Scientist: How does a nanobody grip a surface that mixes exposed hydrophobic side chains with charged ones? That is the problem on this FeoA-like domain protein, annotated as a ferrous iron transporter component, from Fusobacteriota.

The target is MACPITFAESNKTLKIVKILGGDRAKSKLLDRGLRVGEYLSMSKGSCRGNIILKTKTSKYAVGFGLASKIIVDEV

The starting nanobody is QVQLVESGGGLVQAGGSLRLSCAASGADSNFYYMTWFRQAPGKEREFVAAVRWSDGITTYLPSVKGRFTISRDNAKNTVYLQMSSLKPEDTAVYYCGGRERSSSPYSRGKFYWGQGTQVTVSS

Here is the predicted structure of the unmutated complex.
Amino acid sequence: MACPITFAESNKTLKIVKILGGDRAKSKLLDRGLRVGEYLSMSKGSCRGNIILKTKTSKYAVGFGLASKIIVDEV
Amino acid sequence: QVQLVESGGGLVQAGGSLRLSCAASGADSNFYYMTWFRQAPGKEREFVAAVRWSDGITTYLPSVKGRFTISRDNAKNTVYLQMSSLKPEDTAVYYCGGRERSSSPYSRGKFYWGQGTQVTVSS
Repeated sequence: MACPITFAESNKTLKIVKILGGDRAKSKLLDRGLRVGEYLSMSKGSCRGNIILKTKTSKYAVGFGLASKIIVDEV
Repeated sequence: QVQLVESGGGLVQAGGSLRLSCAASGADSNFYYMTWFRQAPGKEREFVAAVRWSDGITTYLPSVKGRFTISRDNAKNTVYLQMSSLKPEDTAVYYCGGRERSSSPYSRGKFYWGQGTQVTVSS
């Protein structure tokens, strides 16, 4: 069932099902390869306010504001 | 076992307001977060709003932000969706869902969702 990625449990498989917000938010995430259908996990970042998104190929630090626009399924 | 029961749906004119409630039955349920979804006929289920139980932080679908407010009452294990400035495109069955906290750090808590409540907004 879907939730904001910021609410999901760390280090467990998630699937992006929707990106909220406008074209700017979608473009920023797409530049990192983060799109609907992508599988990933997340963990808390070492810096305050950031989360770490880990895909099959890469890790990305994403700020809380942008991260809160990512809706995931907890698979 | 936890059961989620939605109420407060109905028929309302465009521009009107409704308040949906989602009560968790089952003593001492301990949710991690709760969320509202909706599904209109022929459309995919759509995220509407969510609230994290520990600190009350909320997230909204952009098209409802400023019109809908999700809130919680920890004492009653109840989440609400206050809907204002309703539009015909808000017509859907509204479902609440909740992720129960796991007793183990190595497993997910169960996810519960209710049967839904119909909201119909006439023009």

Colleague: The target offers M1, P4, F7 and L20 for packing, while its E9, K12 and E74 need polar partners. All structures and binding changes here are computed, not measured. Numbering runs sequentially along each chain, without an antibody scheme, and every mutation is in the nanobody.

Scientist: What do Y33P and A50T together do to complex formation?

Colleague: It is predicted to be disfavoured, so we keep the starting design. Y33 in CDR1 packs against target C3, F7 and E74 and hydrogen-bonds to that glutamate, while A50 in CDR2 touches target P4 and F7. The variant has no reliable placement. Losing the ring or crowding position 50 could be responsible.

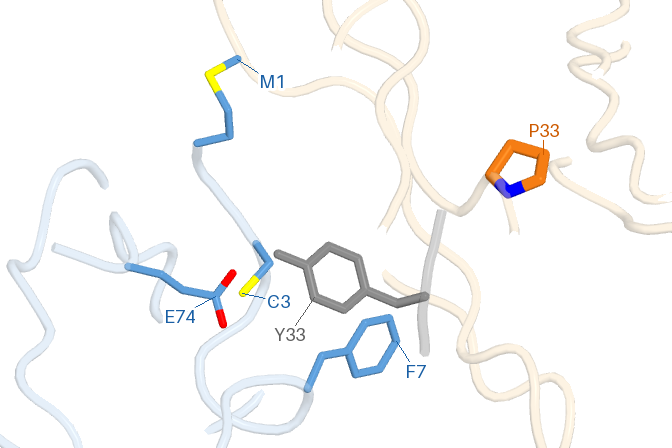
Y33P overlaid on the earlier pose near target M1, C3, F7 and E74, with the old side chain gray, the new one orange and target residues blue. Dashes in these pictures mark polar contacts in a single prediction; the discussion ignores those that don't recur across predictions.

Scientist: Do V51L and S107T raise, lower or preserve binding?

Colleague: They roughly preserve predicted binding, and neither is kept. Position 51 only grazes target F7 either way. Position 107 in CDR3 bonds to target K12 through its backbone, which threonine does too.

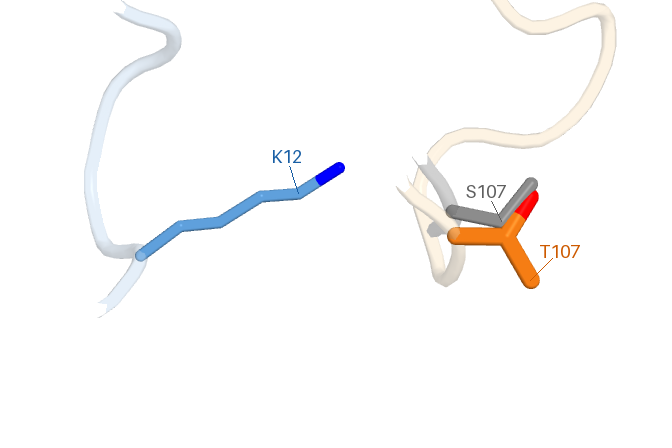
S107T beside target K12.

Scientist: Does pairing R99H with F111W raise binding?

Colleague: It doesn't; predicted binding falls sharply, and both are dropped. In CDR3, R99 forms a salt bridge with target E74, and F111 rests on target M1. No dependable complex emerges. Histidine, shorter and mostly uncharged, probably cannot keep the bridge, though tryptophan's bulk may also matter.

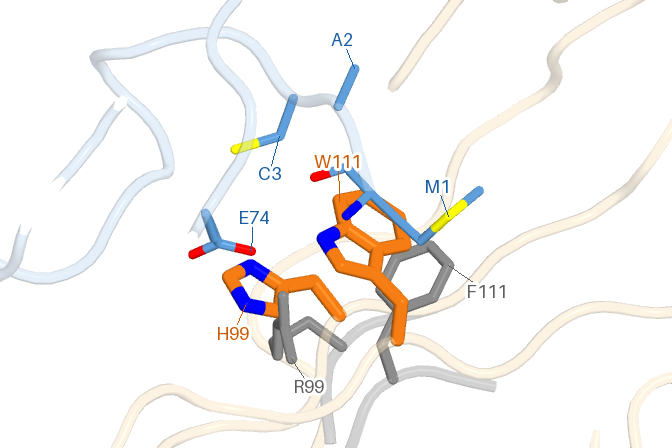
R99H and F111W overlaid on the earlier pose near target M1, A2, C3 and E74.

Scientist: In the model, does Y32R tighten or loosen the complex?

Colleague: It tightens it, giving a new working design. Tyrosine at this CDR1 position just lies against target E9. Arginine keeps that contact, hydrogen-bonds to the target's F7 backbone and forms a salt bridge with its E74. A long, positive hydrogen-bond donor seems to suit this acidic patch. The nanobody's P105 also gains a backbone bond to target K12.

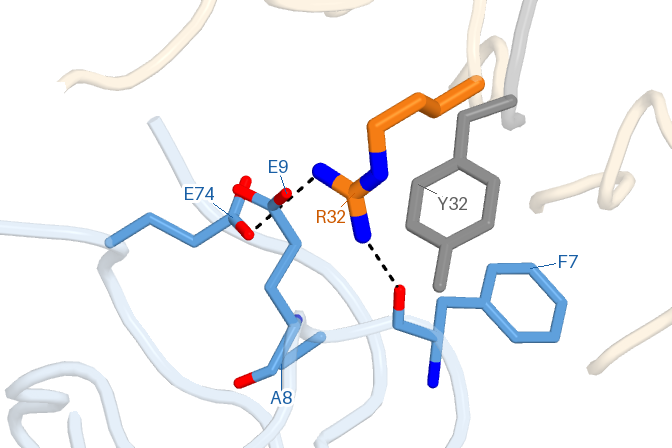
Y32R with target F7, A8, E9 and E74.

Scientist: Does the P105Y variant enhance binding?

Colleague: No, predicted binding is essentially unaltered, so proline stays. Tyrosine loses that backbone bond and only brushes target K12, suggesting the bond contributes little.

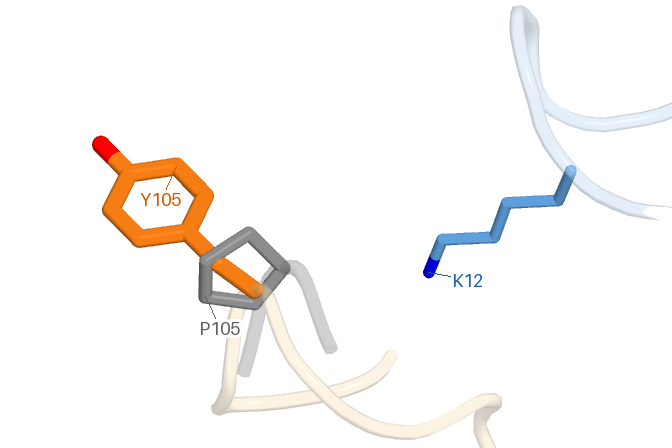
P105Y beside target K12.

Scientist: How do T35D, S107R and R108A affect complex formation?

Colleague: The prediction disfavours it, and we discard them. R108 in CDR3 packs against target K12 and E74, pairs with E74's charge and bonds to the backbone of target T13 and V75. Alanine loses that network, a plausible cause. However, position 107 also loses its backbone bond, and D35 adds a negative charge while scarcely reaching target A2.

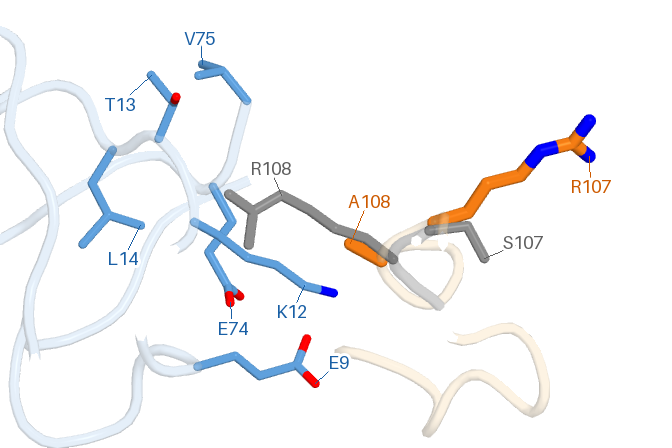
R108A and S107R near target E9, K12, T13, L14, E74 and V75.

Scientist: Does I57G raise, lower or preserve binding?

Colleague: It about preserves it in the model, and isoleucine stays. Either residue at this CDR2 position hardly meets target F7, so there seems little to lose.

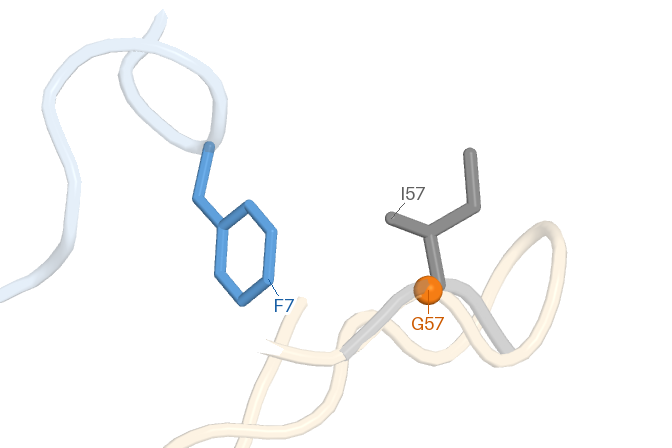
I57G beside target F7.

Scientist: Do D28S, R32Y and R108P raise binding?

Colleague: They don't; they lower predicted binding greatly and are set aside. D28 has no lasting target contact, but the other mutations remove arginines that pair with target E74, and proline may also distort CDR3. The variant has no trustworthy pose to tell these effects apart.

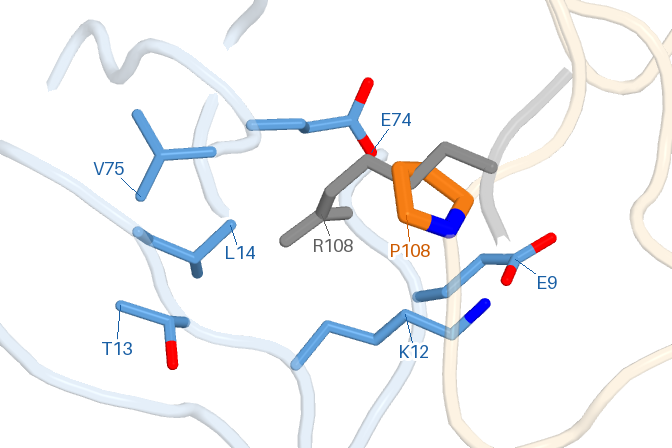
R108P near target E9, K12, T13, L14, E74 and V75.

Scientist: Does S107R alone tighten or loosen the modelled complex?

Colleague: Neither, so serine stays. Arginine keeps the backbone bond to target K12, as threonine does, so side-chain identity seems unimportant here. That points to R108A or T35D for the earlier loss involving S107R.

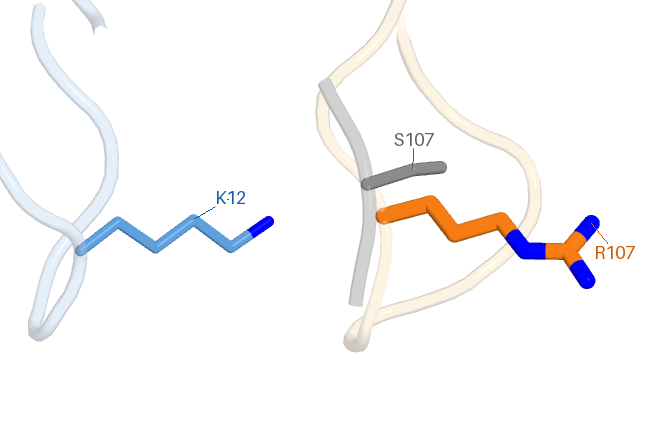
S107R beside target K12.

Scientist: Does the variant with Y33R and R108I enhance binding?

Colleague: No, predicted binding is greatly reduced, and neither is kept. The ring against target F7 goes, and isoleucine cannot supply R108's salt bridge or side-chain hydrogen bonds. The docking becomes uncertain, so I cannot apportion the loss.

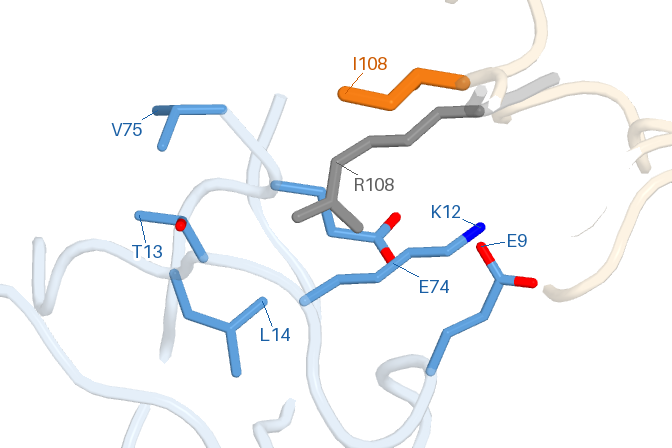
R108I overlaid on the earlier pose near target E9, K12, T13, L14, E74 and V75.

Scientist: What is the outlook for complex formation with R32H, V51L and R108K?

Colleague: It is predicted to be disfavoured, so the working design stands. H32 keeps the bond to the target's F7 backbone but loses target E9 and E74. K108 touches target E74 without arginine's salt bridge or bonds to target T13 and V75. L51 remains marginal, so the lost arginines are the likelier cause.

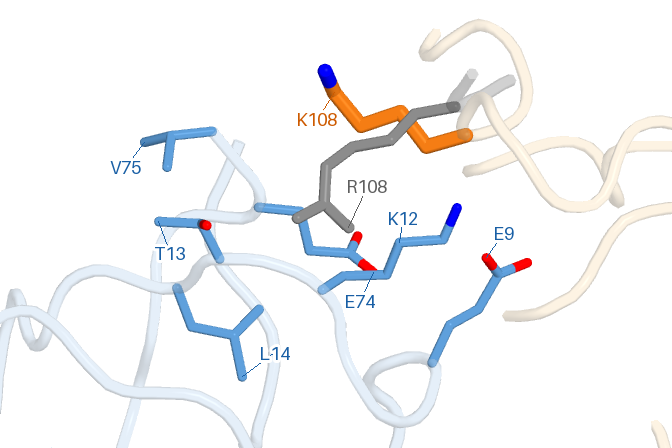
R108K near target E9, K12, T13, L14, E74 and V75.

Scientist: Do R32W and Y33R raise, lower or preserve binding?

Colleague: They lower it in the prediction, and both are dropped. W32 retains only packing with target E9, while R33 takes over the bonds to target F7 and E74. Meanwhile, framework F37 loses target A2, and framework F47 trades target L20 and I71 for C3. Moving the charge along CDR1 may cost hydrophobic packing.

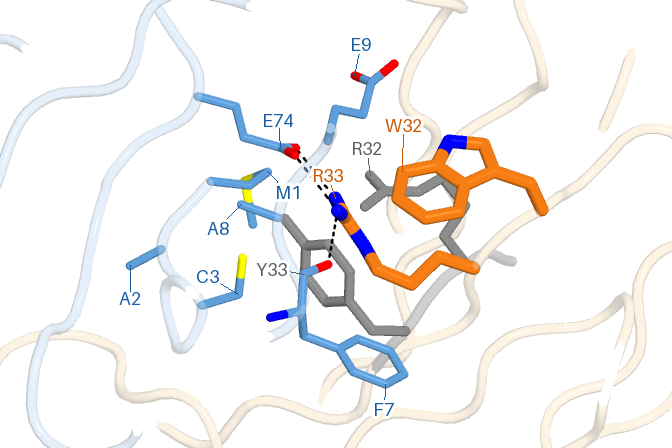
R32W and Y33R near target M1, A2, C3, F7, A8, E9 and E74.

Scientist: Does combining T35Q and R52M raise binding?

Colleague: It does in the model, and both join the working design. T35 hardly reaches target A2, whereas the longer glutamine hydrogen-bonds to its backbone. In CDR2, M52 gives up arginine's bond to the target's T6 backbone but still packs against its F7, a natural partner for methionine. The nanobody's R32 swaps its salt bridge for a bond to the target's A8 backbone. Either mutation could explain the gain.

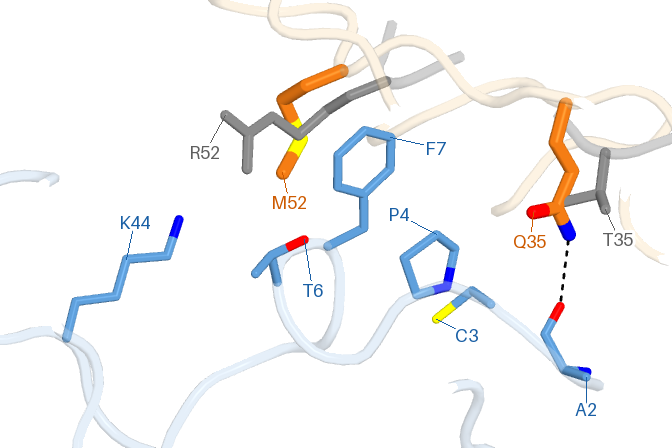
T35Q and R52M near target A2, C3, P4, T6, F7 and K44.

Scientist: Do T59F and R108K tighten or loosen the modelled complex?

Colleague: They loosen it, so neither stays. F59 in CDR2 adds target F7 and L20 to threonine's contacts with target P4 and S68, but framework F37 and F47 lose some packing. K108 bonds to the target's E74 backbone yet lacks arginine's wider network. The larger ring apparently fails to compensate, or itself interferes.

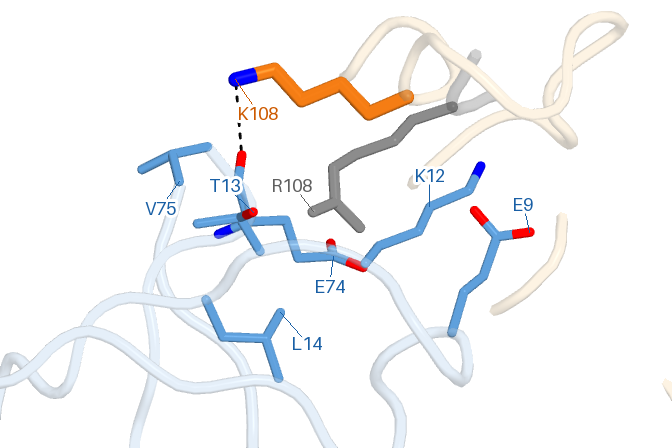
R108K near target E9, K12, T13, L14, E74 and V75.

Scientist: Does the variant with Y33K, T59R and R108W enhance binding?

Colleague: No, predicted binding drops steeply, and we discard it. K33 pairs with target E74 but loses the ring's packing, and R59 leaves target P4 and S68 for F7. W108 spreads across target E9, K12, L14, E74 and V75 without a salt bridge. Framework F47 also loses target L20 and I71. Broad contact seems a poor substitute for matched chemistry.

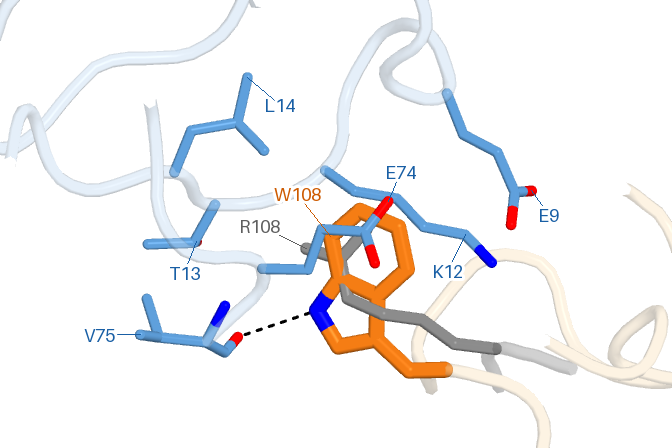
R108W near target E9, K12, T13, L14, E74 and V75.

Scientist: How do D28T, R99K and F111H affect complex formation?

Colleague: It is predicted to be favoured, and all are kept. Position 28 stays off the interface, K99 preserves the salt bridge to target E74, and H111 still packs against target M1. Elsewhere in the nanobody, S102 gains hydrogen bonds to target E9, Y33 exchanges target E74 for M1, and R108 loses its packing with target K12. These shifts don't single out a cause.

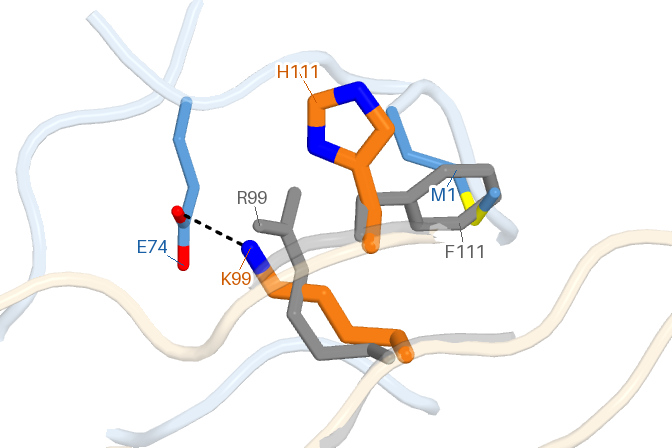
R99K and F111H with target M1 and E74.

Scientist: Which design is best overall?

Colleague: This last one, carrying D28T, Y32R, T35Q, R52M, R99K and F111H. It has a confidently modelled interface and is predicted to bind far better than the start.

Its sequence is QVQLVESGGGLVQAGGSLRLSCAASGATSNFRYMQWFRQAPGKEREFVAAVMWSDGITTYLPSVKGRFTISRDNAKNTVYLQMSSLKPEDTAVYYCGGKERSSSPYSRGKHYWGQGTQVTVSS

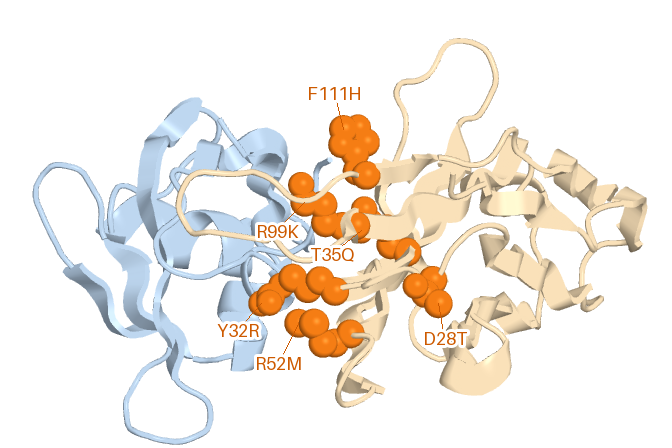
The final complex, with the target pale blue, the nanobody pale orange and side chains that differ from the start as orange spheres.

Scientist: So what does this target want from a binder?

Colleague: The predictions favour hydrophobic packing flanked by hydrogen-bond donors and positive charge. The nanobody's Y33, A50 and M52 cover target F7, its F47 meets target P4, L20 and I71, and rings at 111 and 113 rest on target M1. Arginine at 32, the only gain shown in isolation, reaches the target's F7 and A8 backbone. Glutamine at 35 reaches the target's A2 backbone, and lysine or arginine at 99 pairs with its E74. Positions 57, 105 and 107 tolerate the mutations tried.

Avoid replacing Y33 or R108, or shifting F47 off its patch. Every such design fares worse in the predictions, although each carries several mutations, and R108 is not among the final model's main contacts.